# Substitutions in a nanobody designed against RelE

The target is RelE, the toxin of a bacterial addiction module. Its binding site spans a helix, the loop that follows it and neighbouring β-strands, which together present hydrophobic side chains and exposed backbone. All structures and binding effects described here are computed predictions, and none is an experimental measurement.

Target sequence: MGRSNQKHNDAGKSLKEWNRIVKQAVWSLPQDILQDFPRAKILNGERARFTIKGNSYRLVAKINFRDQVVEVRVVGTHAEYDRIDALTI

Starting nanobody (VHH, 117 residues): QLQLVESGGGLVQAGGSMRLSCAASGSISGSVMGWHRQAPGKQRELVAAIFREFTFYDDSVKGRFTISRDNTKNTVYLQMNSLKVEDTAVYYCAREVLYFGGGSEYWGQGTQVTVSS

Predicted starting complex, target first:
């Protein structure tokens, strides 16, 4: 699912930059995400929501801080995001 | 950590078929799983991915390759039909995640696919 958004032209550059920042990030706990993404929303102890290409798209990721892994769960427009349960997707 | 072991590769003639398997040490339900390949002297590239009922294919393999999975066996498959010499590569199975903190992804040995003309 994370790879399919590479073909969406207007979001692709922003997603590449998001990816680069995540790979370099130093996070031990959810609040650390805000150091790199000040506009992110911490949804719970393992999930955060990011904005992509300004406010056009939202990305929900699940973060395992122990294993240092981020798994993208959904990327969608603002309207598409409103129809999902970000805590469980 | 989830361990993934690829198998099923070998030598095949152009136009032939081959099925790759990827056995996972734990549940892959709910994860994005993918097949990557690396030909000699080239960068590793994503070939196909699967998430629930959704699939993605690189344009070079669309219509020829089919990714599937069996969650009860924790196994992902890549059915490769109408093989071409340019499909020759080492094929790797992966859970599609990002590693943060400057860590490197682990890639197993993969399974070699060699397509002869």
């Amino acid at each position: 699912m994370g790879r399919s958004n590479q073909k969406h032209n207007d979001a692709g550059k922003s997603l590449k930059e998001w990816n680069r920042i995540v790979k370099q990030a130093v996070w031990s706990l959810p609040q650390d995400i805000l150091q790199d993404f000040p506009r992110a929303k911490i949804l719970n102890g393992e999930r955060a929501r990011f904005t992509i290409k300004g406010n056009s798209y939202r990305l929900v990721a699940k973060i395992n801080f122990r294993d240092q892994v981020v798994e993208v769960r959904v990327v969608g427009t603002h309207a598409e995001y409103d129809r999902i349960d970000a805590l469980t997707i | 950590q989830l361990q993934l072991v690829e198998s099923g590769g070998g030598l095949v003639q152009a136009g032939g078929s081959m099925r790759l398997s990827c056995a996972a040490s734990g549940s892959i339900s709910g994860s994005v799983m993918g097949w990557h390949r690396q030909a000699p002297g080239k960068q590793r590239e994503l070939v196909a991915a699967i998430f629930r009922e959704f699939t993605f294919y690189d344009d070079s393999v669309k219509g020829r390759f089919t990714i599937s999975r069996d969650n009860t066996k924790n196994t992902v498959y890549l059915q490769m039909n109408s093989l071409k010499v340019e499909d020759t590569a080492v094929y790797y199975c992966a859970r599609e995640v990002l590693y943060f903190g400057g860590g490197s992804e682990y890639w197993g040995q993969g399974t070699q696919v060699t397509v002869s003309s």

Numbering is sequential along each chain and follows no antibody scheme. Target residues are marked as RelE's, and all others belong to the nanobody.

Of its three binding loops, CDR1 to CDR3, the starting design mainly uses CDR3, where Leu98, Phe100 and Gly101 form hydrogen bonds with the target's backbone. Each step modifies the best design so far, called the incumbent, and is compared with it.

## Step 1: Trp54, Lys57 and Arg98

This step puts tryptophan in place of Phe54, lysine in place of Tyr57 and arginine in place of Leu98. The first two, in CDR2, have no stable target contact. Leu98 lies against RelE Trp18, Asn19, Val22 and Lys23 and pairs its backbone with RelE Val70.

Next to the incumbent, the variant is predicted to bind worse, and it is dropped. It cannot be placed reliably on the target. A charge at the largely hydrophobic site of Leu98 is a plausible cause, but the three effects cannot be separated.

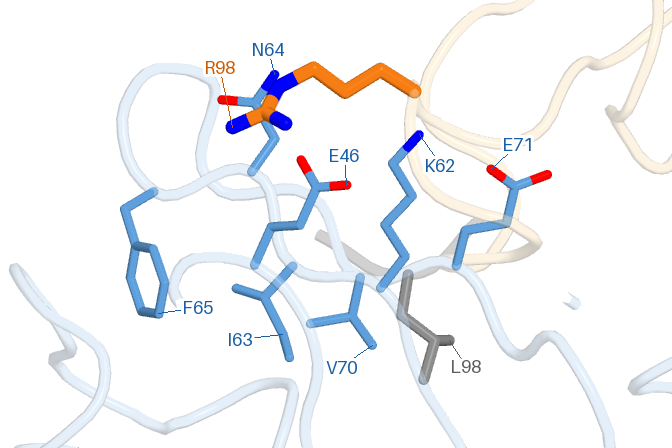
Arginine in place of Leu98, overlaid on the earlier pose near RelE Ile63, Phe65 and Val70, with the old side chain gray, the new one orange and target residues blue. The close-ups each come from a single predicted structure, whose polar contacts are dashed; the text counts only contacts that most of the models share.

## Step 2: Asn30, Phe52 and Ser103

The variant has asparagine in place of Gly30 (CDR1), phenylalanine in place of Arg52 (CDR2) and serine in place of Gly103 (CDR3). The Gly30 backbone hydrogen-bonds to RelE Arg73, Arg52 grazes RelE Ile89, and Gly103 has no lasting contact.

By the model's reckoning, this is a far stronger binder, and it becomes the incumbent. Asn30 hydrogen-bonds to the backbone of RelE Val72, Phe52 rests on that valine, and Ser103 meets RelE Lys23. The nanobody shifts, bringing Phe51 onto RelE Val72 and Phe54 onto RelE Ala11 and Leu15, while Val97 loses its contacts and Leu98 leaves RelE Trp18. Hydrophobic packing by CDR2 probably contributes, although no single substitution can be credited.

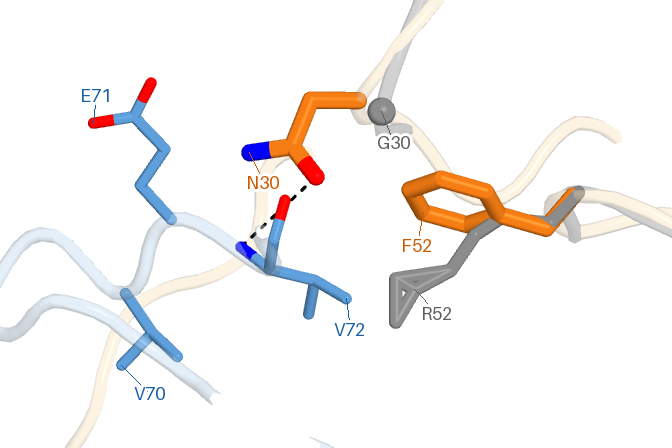
Asparagine in place of Gly30 and phenylalanine in place of Arg52 near RelE Val70, Glu71 and Val72, with the old binder overlaid on the new pose.

## Step 3: Ile100

Isoleucine goes in place of Phe100, whose ring contacts RelE Val22, Trp27, Ile63, Phe65, Gln68 and Val70.

One would expect this variant to bind more tightly than the incumbent, and it is carried forward. Ile100 keeps the backbone pairing with RelE Gln68 and trades RelE Val22 and Val70 for Ala25 and Val26. Leu98 gains RelE Trp18 and Val22. The compact, β-branched side chain may fit this hydrophobic pocket better and let the loop settle.

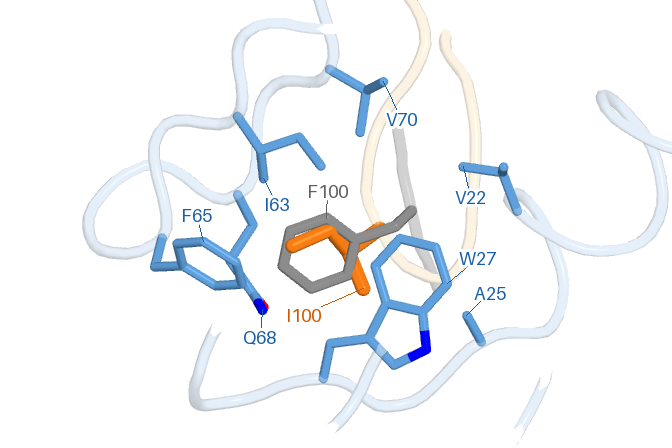
Isoleucine in place of Phe100, among RelE Ala25, Trp27, Ile63 and Phe65.

## Step 4: Tyr105

This step puts tyrosine in place of Glu105, a CDR3 residue with no persistent target contact.

Predicted binding strength seems higher than for the incumbent, so the substitution is kept. Tyr105 makes no stable contact either, and Glu53 loses its contact with RelE His8. The contacts do not explain the gain.

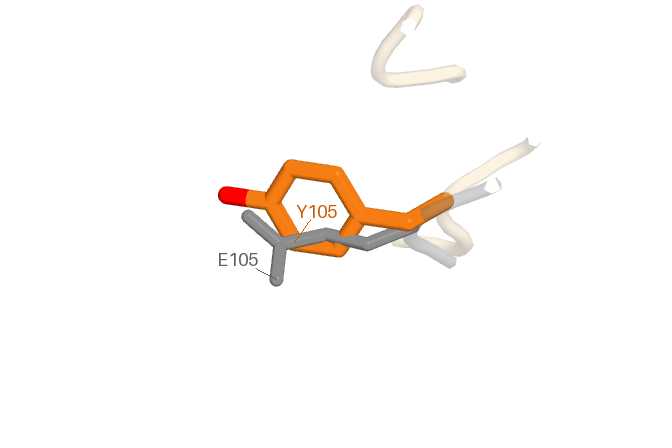
Tyrosine in place of Glu105, with no target residue close enough to draw.

## Step 5: Gly54, Ile98 and Trp99

The variant has glycine in place of Phe54, isoleucine in place of Leu98 and tryptophan in place of Tyr99. Phe54 now touches RelE His8, Ala11, Leu15, Tyr57 and Val75. Leu98 contacts RelE Trp18, Val22, Lys23 and Val70, and Tyr99 lies on RelE Gln68 and Val69.

Calculations indicate that the combination strongly disfavors complex formation, and the incumbent stays. No dependable pose emerges. Removing the well-packed Phe54 ring is a likely cost, though the CDR3 substitutions may add to it.

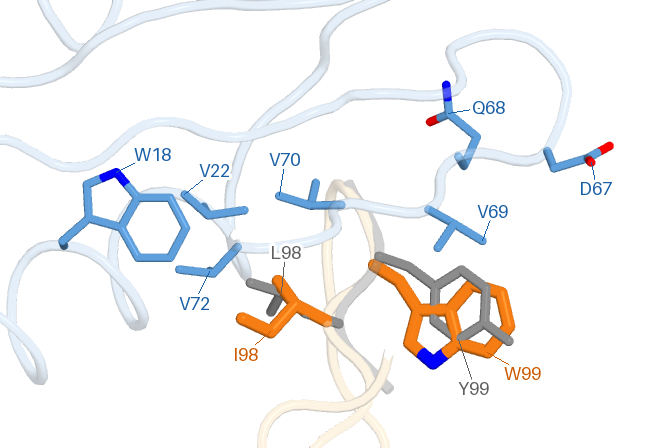
Isoleucine in place of Leu98 and tryptophan in place of Tyr99, near RelE Trp18, Val22, Gln68 and Val69.

## Step 6: Gln56, Gln96 and Val98

Here glutamine goes in place of both Phe56 and Glu96, and valine in place of Leu98. In CDR2, Phe56 rests on RelE Gly12 and Lys16. In CDR3, Glu96 forms a salt bridge with RelE Lys23, and Leu98 spans the target's helix and strand.

Next to the incumbent, the variant is predicted to bind far worse and is discarded. Both glutamines make only glancing contact, and the salt bridge is gone. Val98 keeps its backbone bond but packs against RelE Val22 alone. Lost charge pairing and lost hydrophobic contact could both matter.

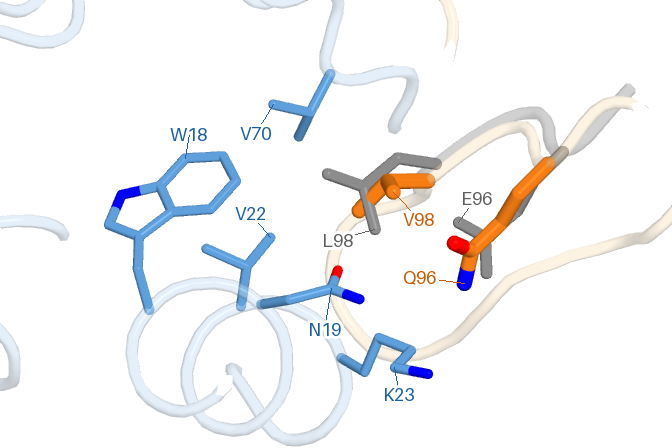
Valine in place of Leu98 and glutamine in place of Glu96, near RelE Trp18, Val22 and Lys23.

## Step 7: Asn100

Asparagine goes in place of Ile100, which occupies the pocket lined by RelE Trp27, Ile63 and Phe65.

By the model's reckoning, the variant is a weaker binder, so isoleucine stays. Asn100 adds hydrogen bonds to RelE Gln68 and the backbone of RelE Trp27, but loses RelE Ala25, Val26, Ile63 and Phe65. The polar bonds apparently do not repay the lost hydrophobic packing.

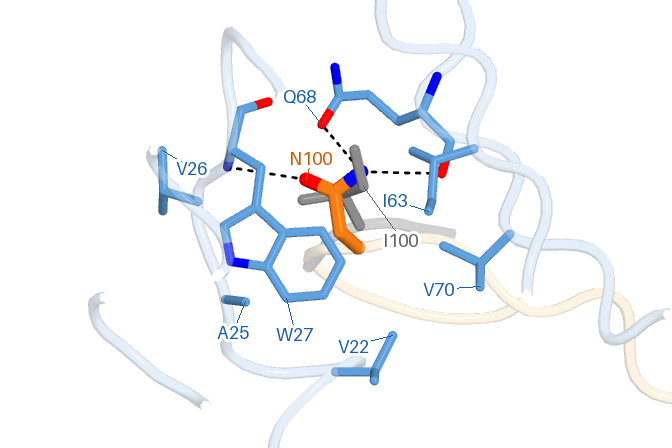
Asparagine in place of Ile100, near RelE Trp27, Ile63 and Gln68.

## Step 8: Gly31, Leu51 and Glu103

This step puts glycine in place of Ser31, leucine in place of Phe51 and glutamate in place of Ser103. Ser31, in CDR1, has no stable contact, Phe51 touches RelE Leu15 and Val72, and Ser103 touches RelE Lys23.

One would expect the variant to bind about as tightly as the incumbent, which is retained. Gly31 stays free, Leu51 keeps only RelE Val72, and Glu103 meets RelE Lys23 without a salt bridge. Glu96 gains a hydrogen bond to RelE Asn19. These positions may be tolerant, or small effects may cancel.

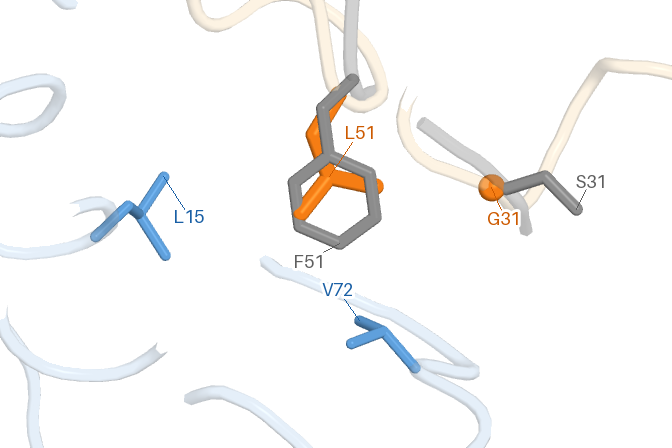
Leucine in place of Phe51 and glycine in place of Ser31, with RelE Leu15 and Val72.

## Step 9: Glu52

Glutamate goes in place of Phe52, which now lies along the RelE strand from Val72 to Val75.

Predicted binding strength seems lower than for the incumbent, and Phe52 stays. Glu52 makes no lasting contact, and Phe51 moves from RelE Leu15 to RelE Val75. A carboxylate, costly to remove from water, probably suits this valine-rich surface poorly.

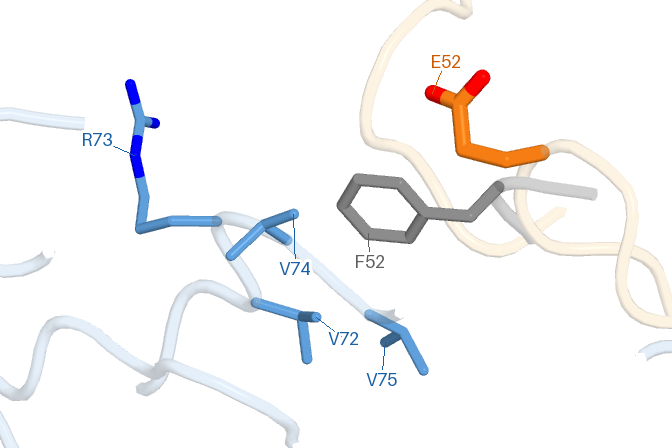
Glutamate in place of Phe52, beside RelE Val72, Arg73, Val74 and Val75.

## Step 10: Gln101

The variant has glutamine in place of Gly101, which forms backbone hydrogen bonds with RelE Val22 and Ala25.

Calculations indicate that the substitution disfavors complex formation, and it is not kept. Only the bond to RelE Val22 survives, while Ile100 loses RelE Val26 and Phe54 loses RelE Tyr57. Glycine may allow a loop conformation that a side chain makes less favorable.

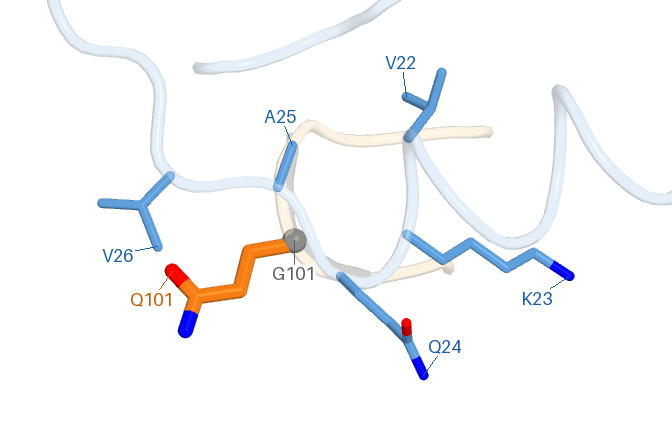
Glutamine in place of Gly101, beside RelE Val22 through Val26.

## Step 11: Ser56, His101 and Thr103

This step puts serine in place of Phe56, histidine in place of Gly101 and threonine in place of Ser103. Phe56 covers RelE Gly12 and Lys16, Gly101 makes its two backbone bonds, and Ser103 touches RelE Lys23.

Next to the incumbent, the variant is predicted to bind worse and is set aside. Ser56 has no stable contact, and Phe52 loses RelE Arg73. Thr103 still touches RelE Lys23, while His101 keeps both bonds and adds others to the backbone of RelE Gln24 and Ala25. Losing the Phe56 ring or glycine's flexibility may outweigh these additions.

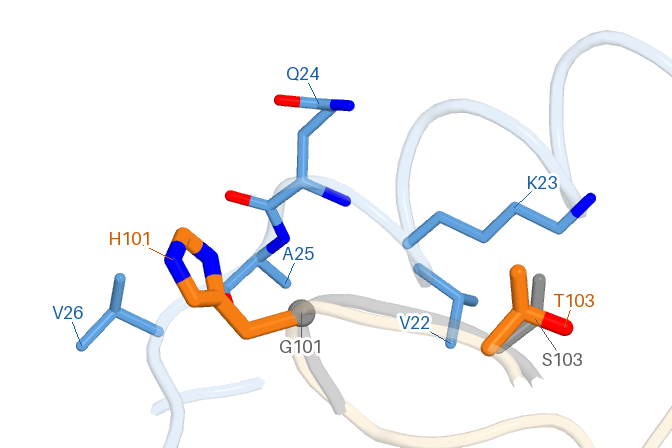
Histidine in place of Gly101 and threonine in place of Ser103, beside RelE Val22 through Val26.

## Step 12: Leu100

Leucine goes in place of Ile100, whose contacts include RelE Ala25 and Val26 in the target's loop.

By the model's reckoning, the variant is a weaker binder, and the incumbent stands. Leu100 retains RelE Trp27, Ile63, Phe65 and Gln68 but exchanges the two loop contacts for RelE Val70, much like the original phenylalanine. Since leucine and isoleucine are isomers, the pocket appears to select for shape as well as hydrophobicity.

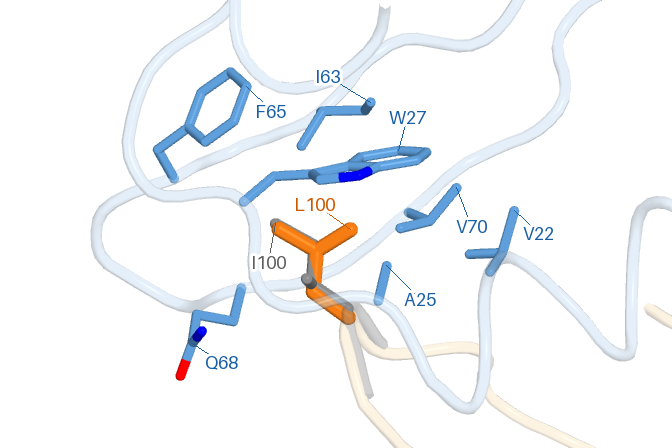
Leucine in place of Ile100, among RelE Trp27, Ile63, Phe65 and Val70.

## Step 13: Val52

The variant has valine in place of Phe52, the ring covering RelE Val72 to Val75.

One would expect it to bind more weakly than the incumbent, so it is dropped. Val52 only brushes RelE Val75. Taken with the glutamate result, this suggests that the position needs both reach and a broad nonpolar face.

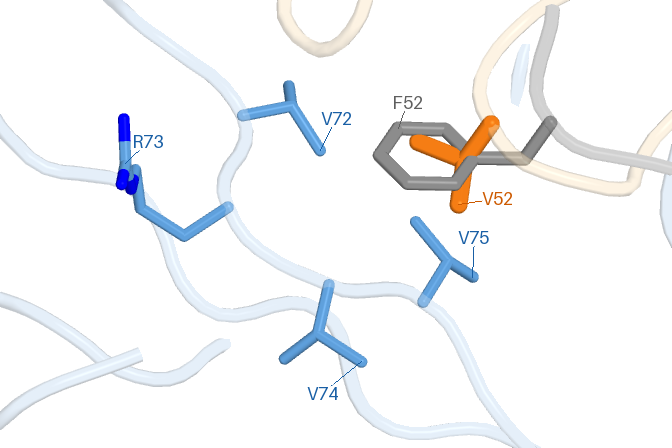
Valine in place of Phe52, beside RelE Val72 through Val75.

## Step 14: Leu54

Leucine goes in place of Phe54, which touches RelE His8, Ala11 and Leu15 as well as RelE Tyr57 and Val75 in the strands.

Predicted binding strength seems far lower than for the incumbent, and Phe54 is retained. Leu54 keeps the first three contacts but reaches neither strand residue. The larger ring probably matters because it bridges helix and strands.

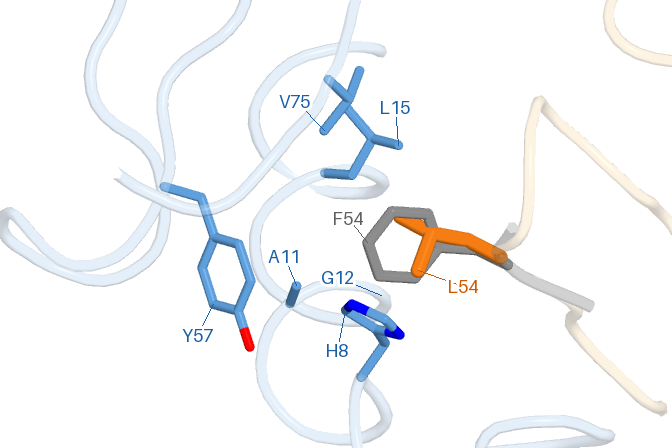
Leucine in place of Phe54, near RelE His8, Ala11, Leu15, Tyr57 and Val75.

## Step 15: Ile58 and Gln98

This step puts isoleucine in place of Asp58 and glutamine in place of Leu98. Asp58, in CDR2, has no persistent contact, whereas Leu98 touches RelE Trp18, Val22, Lys23 and Val70.

Calculations indicate that the pair disfavors complex formation, and the incumbent stays. Ile58 makes no stable contact. Gln98 loses RelE Lys23, keeps the other contacts and hydrogen-bonds to RelE Asn19. An amide among nonpolar side chains may be costly, though an effect of Ile58 cannot be excluded.

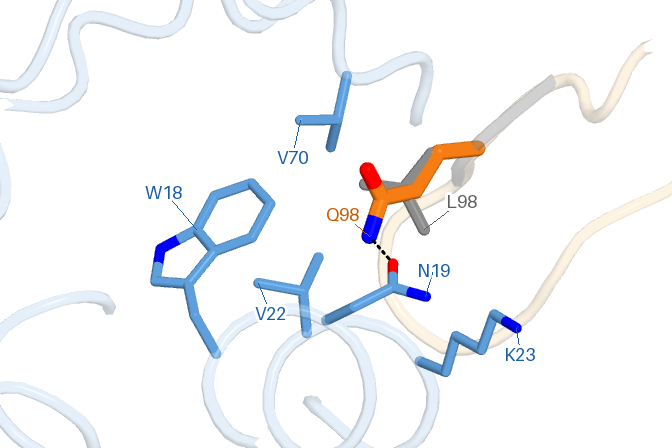
Glutamine in place of Leu98, near RelE Trp18, Asn19, Val22 and Val70.

## Step 16: Tyr31 and Leu32

The variant has tyrosine in place of Ser31 and leucine in place of Val32, two CDR1 residues without lasting target contacts.

Next to the incumbent, it is predicted to bind better, and both substitutions are kept. Tyr31 lies against RelE Glu71 and hydrogen-bonds to it, and Leu32 reaches RelE Met1. Asn30 gains hydrogen bonds to the backbone of RelE Val72 and Arg73, and Glu96 gains one to RelE Asn19. The larger side chains probably help by extending the interface, in unknown shares.

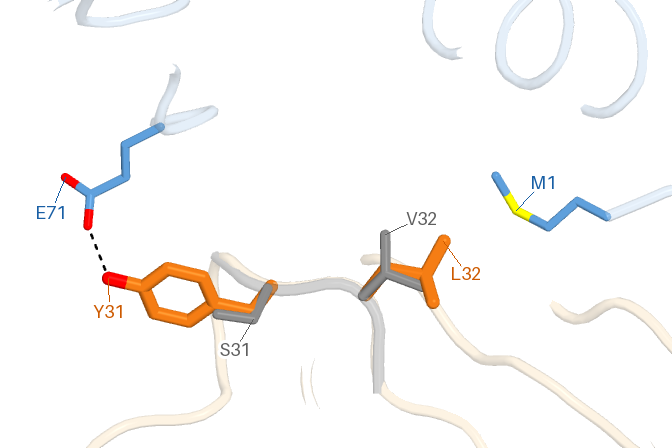
Tyrosine in place of Ser31 and leucine in place of Val32, with RelE Met1 and Glu71.

## The best design and what the predictions favor

The design from step 16 ranks highest and is predicted to bind far better than the start. It carries Asn30, Tyr31, Leu32, Phe52, Ile100, Ser103 and Tyr105.

Final sequence: QLQLVESGGGLVQAGGSMRLSCAASGSISNYLMGWHRQAPGKQRELVAAIFFEFTFYDDSVKGRFTISRDNTKNTVYLQMNSLKVEDTAVYYCAREVLYIGGSSYYWGQGTQVTVSS

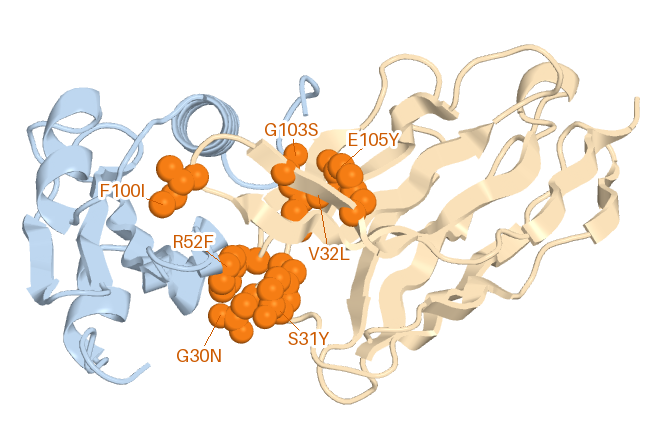
The whole final complex, with RelE pale blue, the nanobody pale orange and side chains that differ from the start as orange spheres.

The predictions favor two hydrophobic anchors supported by backbone hydrogen bonds. In CDR2, they favor aromatic rings at position 52, along the valine-rich strand, and at 54, between helix and strands. In CDR3, they favor isoleucine at 100, in the pocket around RelE Trp27, followed by glycine at 101.

Leu98, Phe56 and the salt bridge from Glu96 to RelE Lys23 also appear worth keeping, although these positions change only alongside others. The same caution applies to CDR1, where hydrogen-bonding side chains at 30 and 31 and leucine at 32 accompany better predicted binding. Tyr105 is favored for no evident structural reason.

The predictions argue against smaller or charged side chains at 52, a smaller one at 54, and a polar or differently shaped one at 100. Added hydrogen bonds do not appear to compensate for lost nonpolar packing at this site.